Biochemist: A lone tyrosine sits on a strand among the small and charged residues of this site on ferrous iron transport protein A, from Ignisphaera aggregans.

The target sequence is: MASNSSIATLESLARNTKFKIKDIIAGHGLKQRLLQMGFVPGTEGFVVNNTGGHVVVYIRNSQVGISKGIAKKIYVEIV

The starting antibody Fv is: VH: QVQLVQSGAEVKKPGASVKVSCKASGYTFTDDRMHWVRQAPGQGLEWMGEIDPEDGTTNYNEKFNTRVTMTRDTSTSTVYMELSSLRSEDTAVYYCVLRVYDDDDELLIYWGQGTTVTVSS VL: DIQLTQSPSFLSASVGDRVTITCSASTSVFNFEWYQQKPGKAPKLLIYTADELYSGVPSRFSGSGSGTEFTLTISSLQPEDFATYYCHQYNPYSSTFGQGTKLEIK

Structure prediction before any mutation:
């Protein structure tokens, strides 16, 4: 599903929500670091936990935790 | 210091095309997308689309999709917006807009000075 | 298409007043901004990310909200604040401006 009504930030997703990375809206340095961590457009994952100060996702065969501030910059499509 | 300098005012007849340029300086031209926004006299702001100057990919507002073309020339650090099949309602000021995130990931936003396009018979 | 609707469209107020402008989105938006525009000038960014003050903007301006409802507040109007205000959202698919709120001196 690839419509504007399904796009959200990673920070906004509830536990167990499946997503596909769409874009990262951030400065060059942060964007490059997130791409290196596996947040590449087209990559699928799901939210493991979003109840603390971090969002934990499963992506590229790994669990990855990122701060809520960073998660607000990662745009995803809900699958 | 980032600067966006646009081409001068244009007067066109209905049915013609206009191509507005926006020359960028003071940052790495290919790092950030360039947007185009227009404003008709007495009206609100209207987003027309954006271009990624690195690879030339575009994303247009559906309202303009059949009539707008955005391109870039990386050798001159210039983006272009061309609007075809002009009508009187296309009379507006056209702005290029740059959104840049600095080293602290804080937003910096820059607007070109605006280009007035007048469409009249 | 995401629609942004501002309220009110027109507001008359006096220097020193507290002013509130609201913006309603047709669906949840995440990269939300407020702009100020004076006649003959390009818009100026006031607030980004819903509640962060842009560099050089006076602290009497503040933003709040999330999801579909957002608010711009000016705590004590100054003569230079009489302008048109626009809400704005941006995502990887689209950018949308509200219709504007014209704030005039009473």
């Amino acid at each position: 599903m690839a419509s504007n009504s399904s796009i959200a930030t990673l920070e906004s997703l509830a536990r167990n929500t499946k997503f596909k990375i769409k874009d990262i809206i951030a400065g060059h340095g942060l964007k490059q670091r997130l791409l290196q961590m596996g947040f590449v457009p087209g990559t699928e994952g799901f939210v493991v936990n979003n109840t603390g100060g971090h969002v934990v996702v499963y992506i590229r065969n790994s669990q990855v935790g990122i701060s809520k501030g960073i998660a607000k910059k990662i745009y995803v499509e809900i699958v | 210091q980032v600067q966006l300098v646009q081409s001068g005012a244009e007067v066109k007849k209905p049915g013609a095309s206009v191509k507005v340029s926006c020359k960028a300086s003071g940052y790495t031209f290919t790092d950030d997308r360039m947007h185009w926004v227009r404003q008709a006299p007495g009206q609100g702001l209207e987003w027309m689309g954006e271009i990624d100057p690195e690879d030339g990919t575009t994303n247009y507002n559906e309202k303009f999709n059949t009539r707008v073309t955005m391109t870039r020339d990386t050798s001159t650090s210039t983006v272009y917006m061309e609007l075809s099949s002009l009508r009187s309602e296309d009379t507006a000021v056209y702005y290029c807009v740059l959104r840049v995130y600095d080293d602290d990931d804080e937003l910096l936003i820059y607007w070109g000075q605006g280009t007035t396009v007048t469409v009249s018979s | 298409d995401i629609q942004l609707t501002q309220s009110p469209s027109f507001l008359s107020a006096s220097v020193g007043d507290r002013v509130t402008i609201t913006c309603s989105a047709s669906t949840s938006v995440f990269n939300f901004e407020w702009y100020q525009q004076k006649p003959g000038k390009a818009p100026k960014l006031l607030i980004y990310t819903a509640d962060e003050l842009y560099s050089g903007v006076p602290s009497r301006f503040s933003g709040s909200g999330s999801g579909t409802e957002f608010t711009l507040t000016i705590s004590s109007l100054q003569p230079e604040d009489f302008a048109t205000y626009y809400c704005h959202q941006y995502n990887p698919y689209s950018s949308t401006f509200g219709q504007g709120t014209k704030l005039e001196i009473k």

H: marks the binder's heavy chain and L: its light chain, each numbered sequentially. Unprefixed residues, such as that tyrosine, Y75, are the target's.

Structural biologist: Every structure and binding effect here is computed, with no experimental measurement behind it. Each step is compared with the parent, the best design so far.

Biochemist: L:Y93, in CDR-L3, rests against N4, I7, K22 and E77 and hydrogen-bonds to E77. How does binding shift, if at all, with L:Y93W?

Structural biologist: The prediction shifts downward, so the parent stays. The variant has no reliable placement on the target. Perhaps tryptophan's double ring is too bulky for this spot.

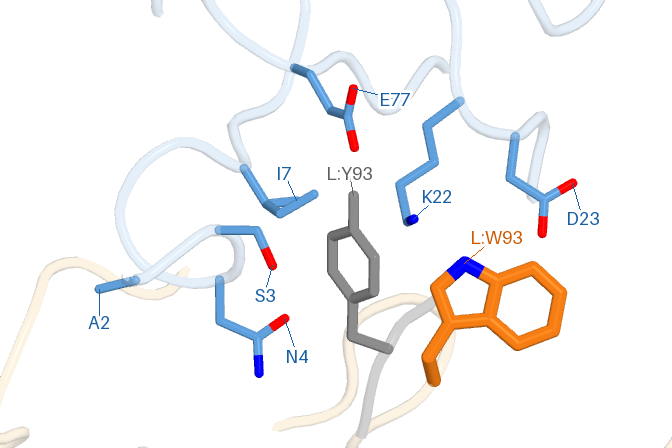
L:Y93W near N4, I7, K22 and E77, with the old side chain gray, the new one orange and the target's residues blue. These views use one predicted model apiece and draw its polar contacts as dashes; only those that persist from model to model count as bonds in the text.

Biochemist: H:D105, in CDR-H3, lies against K73, forms a salt bridge with it and hydrogen-bonds to the G27 backbone. What's the verdict on H:D105E?

Structural biologist: Favorable: stronger predicted binding, and this becomes the parent. Glutamate keeps those interactions and also packs against A26 and L30. Its extra methylene probably supplies nonpolar contact while the carboxylate still reaches its partners.

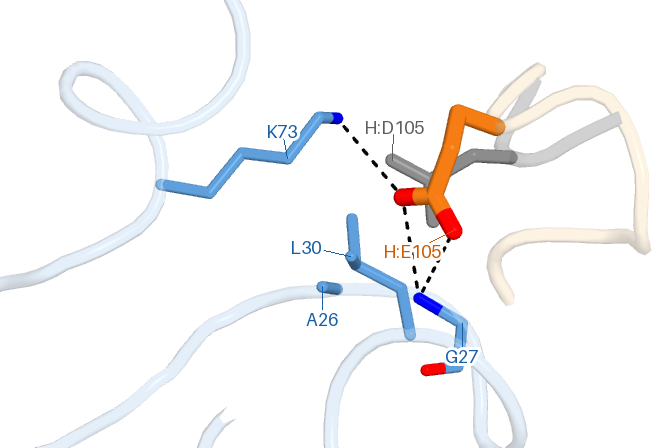
H:D105E with A26, G27, L30 and K73.

Biochemist: In this parent, L:F30 of CDR-L1 lies across A8, T9 and S12. Is binding diminished in the L:F30Y variant?

Structural biologist: No, it is predicted to be enhanced, and the replacement is kept. Tyrosine covers the same residues and touches Y75. Phenylalanine also reaches Y75 in the starting model, so that contact is an uncertain explanation. A ring with a polar tip may simply suit the surface around T9 and S12.

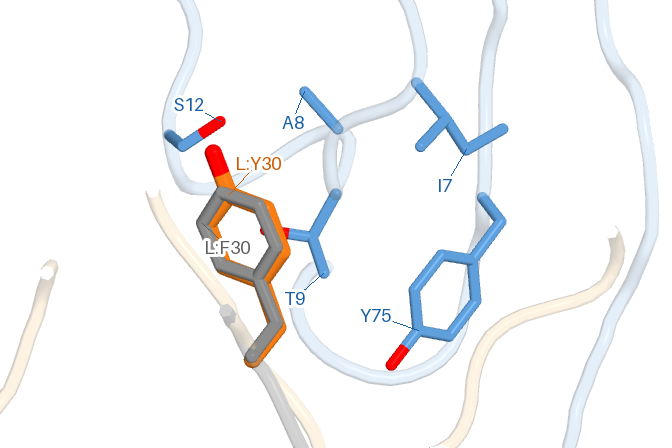
L:F30Y with A8, T9, S12 and Y75.

Biochemist: H:E105 now touches A26 and L30, bonds to the G27 backbone and pairs with K73. What does H:E105L do to the strength of the complex?

Structural biologist: It weakens it greatly in the prediction, and glutamate stays. No convincing bound arrangement emerges. Leucine offers nonpolar surface but can make neither the salt bridge nor the side-chain hydrogen bond, which suggests that packing alone is insufficient here.

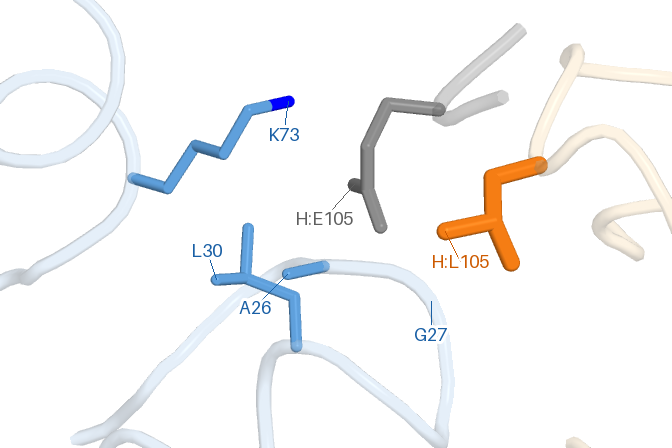
H:E105L, laid onto the parent's pose, with A26, G27, L30 and K73.

Biochemist: H:D31, in CDR-H1, leans on the target's histidine H28. Which way does H:D31N move binding?

Structural biologist: Predicted binding hardly moves, so the parent is unchanged. Asparagine has nearly the same shape and leans on H28 too. That contact apparently doesn't need a negative charge.

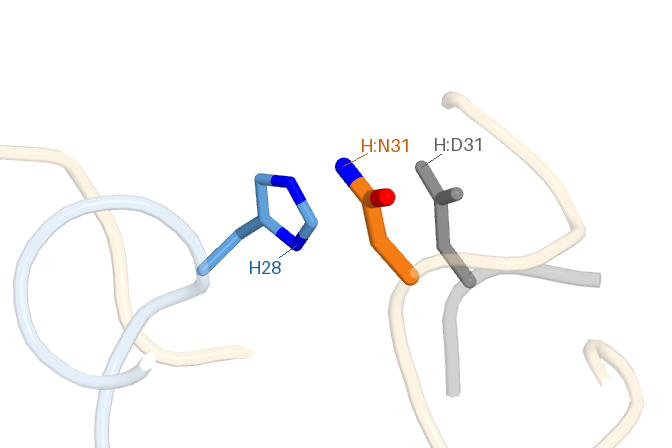
H:D31N beside the target's H28.

Biochemist: L:Y30 spans A8, T9, S12 and Y75. What's the verdict on L:Y30I?

Structural biologist: Unfavorable: weaker computed binding, so tyrosine remains. Isoleucine holds A8 and Y75 but loses T9 and S12. Nearby, L:N31 gains a hydrogen bond to Y75, while L:N91 loses contact with it. A short, branched side chain probably cannot cover this patch as either aromatic ring does.

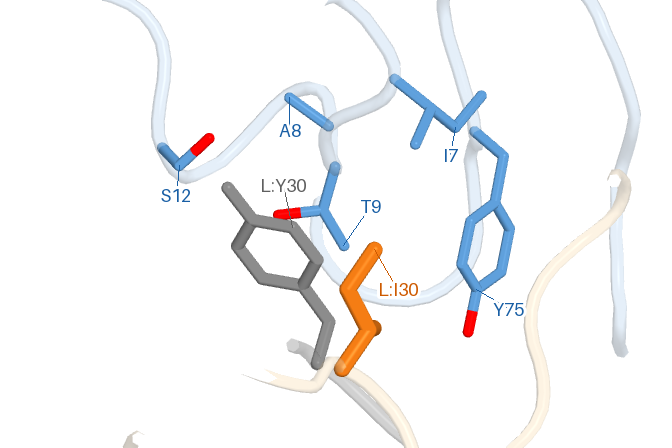
L:Y30I with A8, T9, S12 and Y75.

Biochemist: H:R33, in CDR-H1, makes a salt bridge with D23. Is binding diminished with H:R33H?

Structural biologist: Yes, sharply diminished in the prediction, and arginine is retained. The model cannot place the variant with confidence. Histidine is shorter and mostly uncharged at neutral pH, so it probably makes a poor partner for D23.

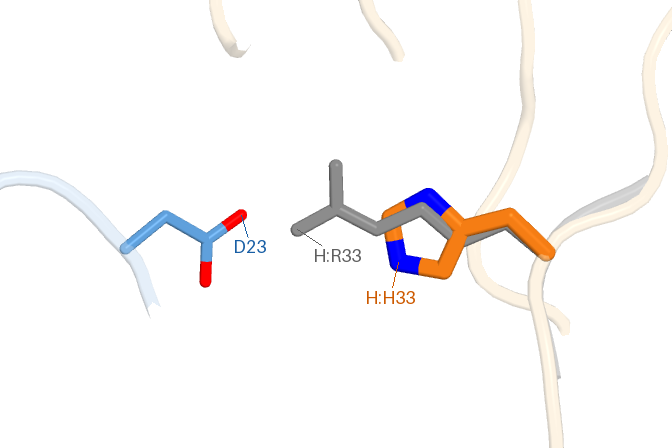
H:R33H, laid onto the parent's pose, with D23.

Biochemist: H:D31 touches H28, its neighbor H:D32 has no consistent target contact, and L:Y90 in CDR-L3 rests on I25. What does H:D31N/H:D32N/L:Y90F do to the complex?

Structural biologist: It is predicted to strengthen it, and all three replacements enter the parent. H:N31 still touches H28, H:N32 has no lasting partner, and L:F90 stays on I25. Elsewhere, L:N31 gains a hydrogen bond to Y75.

Dropping a hydroxyl beside nonpolar I25 could help, as could removing two negative charges. H:D31N alone makes little difference, and the other two are not tested singly, so no one replacement can take the credit.

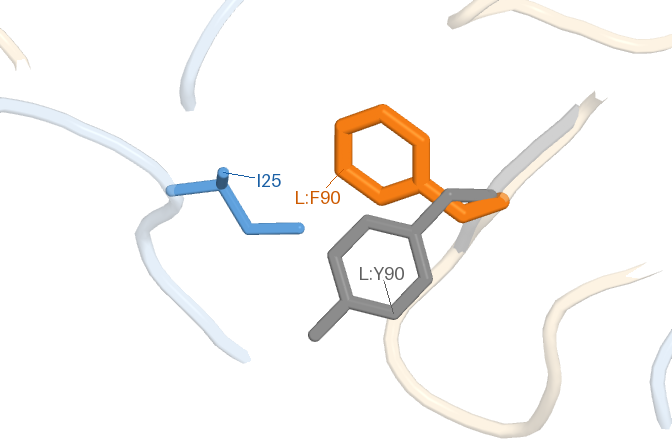
The L:Y90F replacement beside I25.

Biochemist: H:E105 still contacts A26, L30, the G27 backbone and K73. How does binding shift with H:E105S?

Structural biologist: It shifts far downward in the prediction, so the parent stands. Serine only grazes K73, and the other interactions vanish. With aspartate and leucine for comparison, this suggests that the position needs a negative charge, ideally with glutamate's reach.

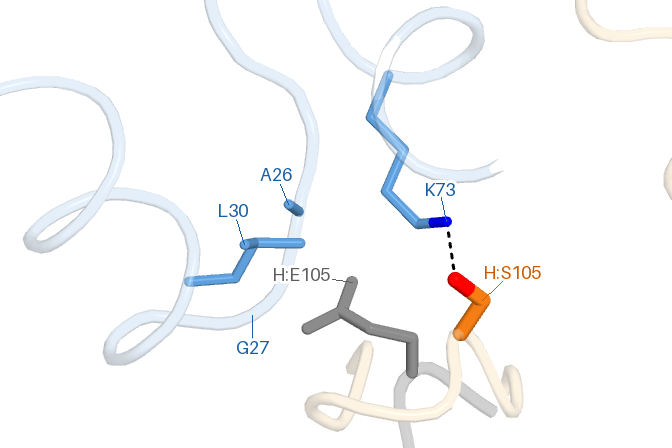
H:E105S with A26, G27, L30 and K73.

Biochemist: H:R33 pairs with D23 but also lies near the positive K31. What's the verdict on reversing its charge with H:R33E?

Structural biologist: Very unfavorable: much weaker predicted binding, and the replacement is dropped. Glutamate puts a negative charge near D23 where the salt bridge was, and L:Y30 loses touch with Y75. Attraction to D23 seems to matter much more than any repulsion from K31.

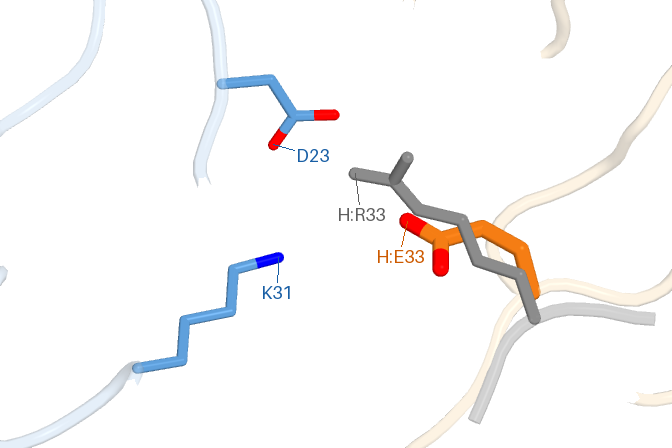
H:R33E with D23 and K31.

Biochemist: H:N32 has no regular contact with the target. Does H:N32Y diminish binding?

Structural biologist: No, predicted binding is about the same, and asparagine stays. Tyrosine reaches G27 and hydrogen-bonds to the backbone of H28, while H:Y101 also comes against G27. The contacts don't explain why this brings no gain.

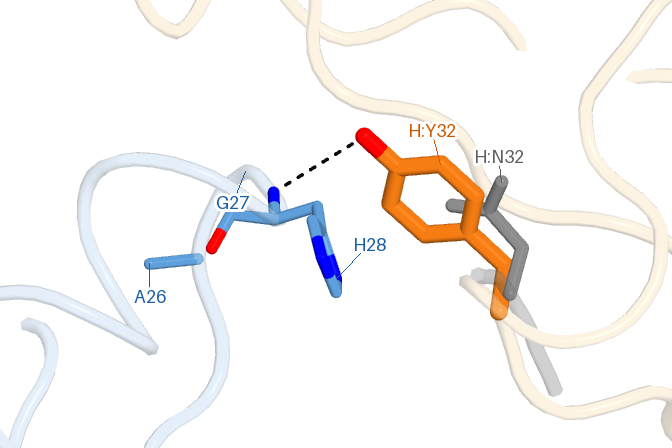
H:N32Y with A26, G27 and H28.

Biochemist: L:Y93 now touches S3, N4, I7 and K22, and hydrogen-bonds to E77. What does L:Y93E do to the strength of the complex?

Structural biologist: Nothing notable in the prediction, so the parent is kept. Glutamate stays against I7 and K22, forms a salt bridge with K22 and hydrogen-bonds to S5. It gives up S3, N4 and E77, while L:Y30 loses Y75 and L:P92 loses I7. The new polar interactions may offset those losses.

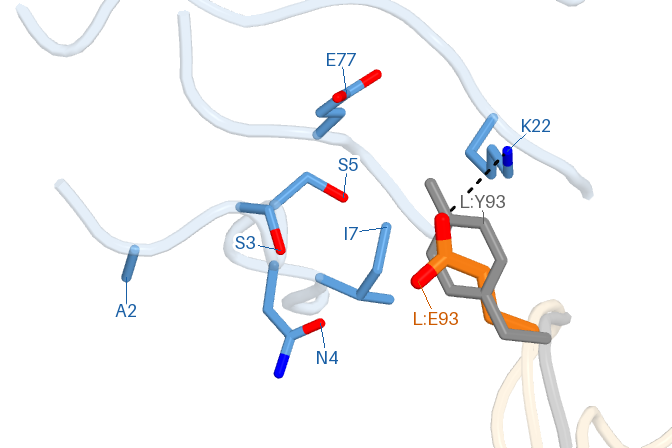
L:Y93E with S3, N4, S5, I7, K22 and E77.

Biochemist: H:D55, in CDR-H2, makes no steady contact. Does binding shift with H:D55Y?

Structural biologist: No real shift is predicted, and aspartate remains. Tyrosine finds no partner either, so the position probably lies outside the working interface.

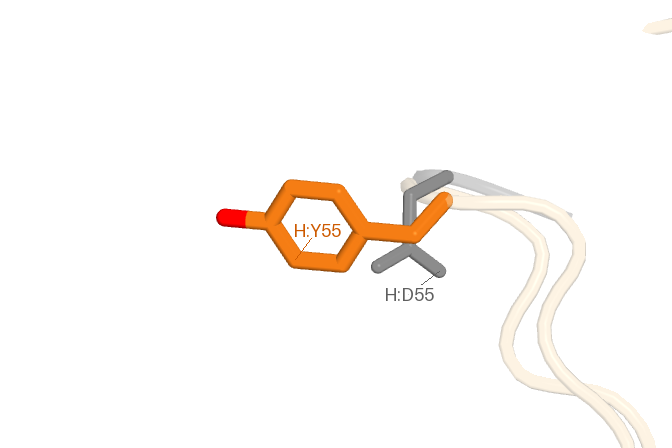
H:D55Y, with no target residue near enough to be drawn.

Biochemist: H:R33 pairs with D23, L:F90 rests on I25, and L:Y93 contacts S3, N4, I7, K22 and E77. What's the verdict on H:R33I/L:F90V/L:Y93F?

Structural biologist: Strongly unfavorable: far weaker computed binding, so none is carried forward. The binder sits differently on the target, and none of the new residues holds a stable contact. Losing the D23 salt bridge would fit the other H:R33 results, but the three effects cannot be separated.

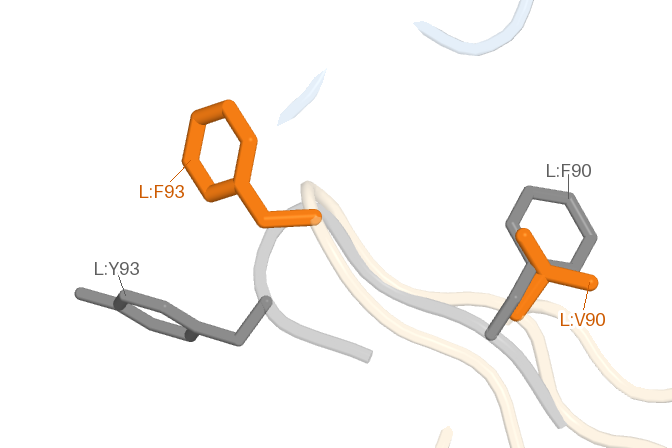
L:Y93F and L:F90V, with the old binder laid onto the new pose and no target residue near enough to be drawn.

Biochemist: L:S94, in CDR-L3, just brushes N4. Is binding diminished in the L:S94T variant?

Structural biologist: No, it is essentially undiminished in the prediction, and the parent keeps serine. Threonine brushes N4 just as lightly, so its added methyl seems to have little to do at this edge.

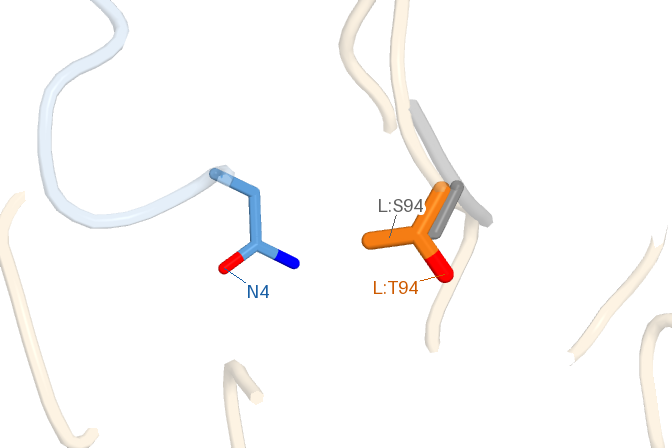
L:S94T beside N4.

Biochemist: L:Y93 still lies against S3, N4, I7 and K22, with its hydrogen bond to E77. What does L:Y93M do to the complex?

Structural biologist: Little is predicted to change, and tyrosine stays. Methionine touches only I7 and K22. L:Y30 and L:N31 lose their contacts with Y75, and L:P92 loses I7. With no new salt bridge to compensate, the contacts leave this tolerance unexplained. Still, tyrosine, glutamate and methionine all touch I7 and K22, which suggests that neither the ring nor the E77 bond is essential.

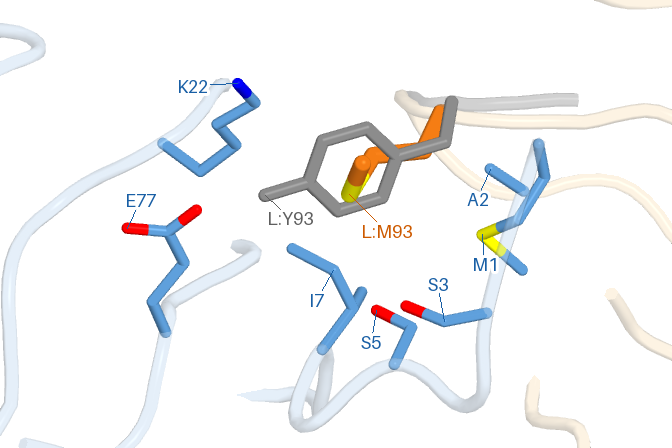
L:Y93M with S3, S5, I7, K22 and E77.

Biochemist: Which design comes out best overall?

Structural biologist: The one carrying H:D31N/H:D32N/H:D105E/L:F30Y/L:Y90F. It is predicted to bind far better than the start, though its modelled interface is only moderately confident.

Its sequence is: VH: QVQLVQSGAEVKKPGASVKVSCKASGYTFTNNRMHWVRQAPGQGLEWMGEIDPEDGTTNYNEKFNTRVTMTRDTSTSTVYMELSSLRSEDTAVYYCVLRVYDDDEELLIYWGQGTTVTVSS VL: DIQLTQSPSFLSASVGDRVTITCSASTSVYNFEWYQQKPGKAPKLLIYTADELYSGVPSRFSGSGSGTEFTLTISSLQPEDFATYYCHQFNPYSSTFGQGTKLEIK

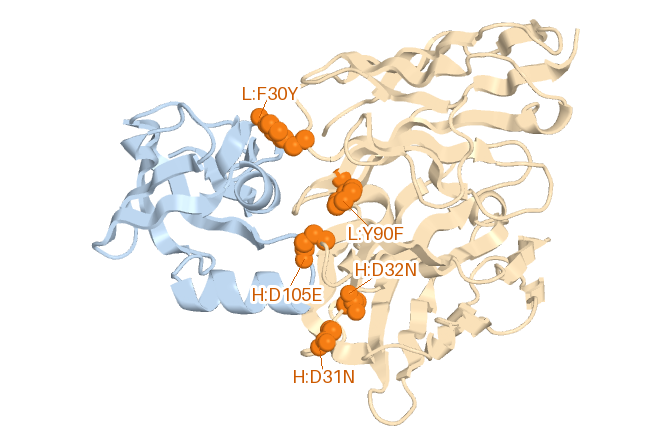
The whole final complex, with the target pale blue, the binder pale orange and side chains that differ from the start as orange spheres.

Biochemist: So what does this target want from a binder?

Structural biologist: The predictions favor two charged anchors: arginine at H:33 facing D23, and glutamate at H:105, pairing with K73 and bonding to the G27 backbone while lying against A26 and L30. They also favor an aromatic ring at L:30, preferably tyrosine, across A8, T9 and S12.

In the best model, L:F90, L:P92 and H:Y101 gather around I25, and L:N31 and L:N91 meet Y75, although none of these is tested alone. L:93 accepts tyrosine, glutamate or methionine against I7 and K22. The single replacements tried at H:31, H:32, H:55 and L:94 make little difference.

The predictions argue against tryptophan at L:93, isoleucine at L:30 and, most strongly, giving up the charge of either anchor.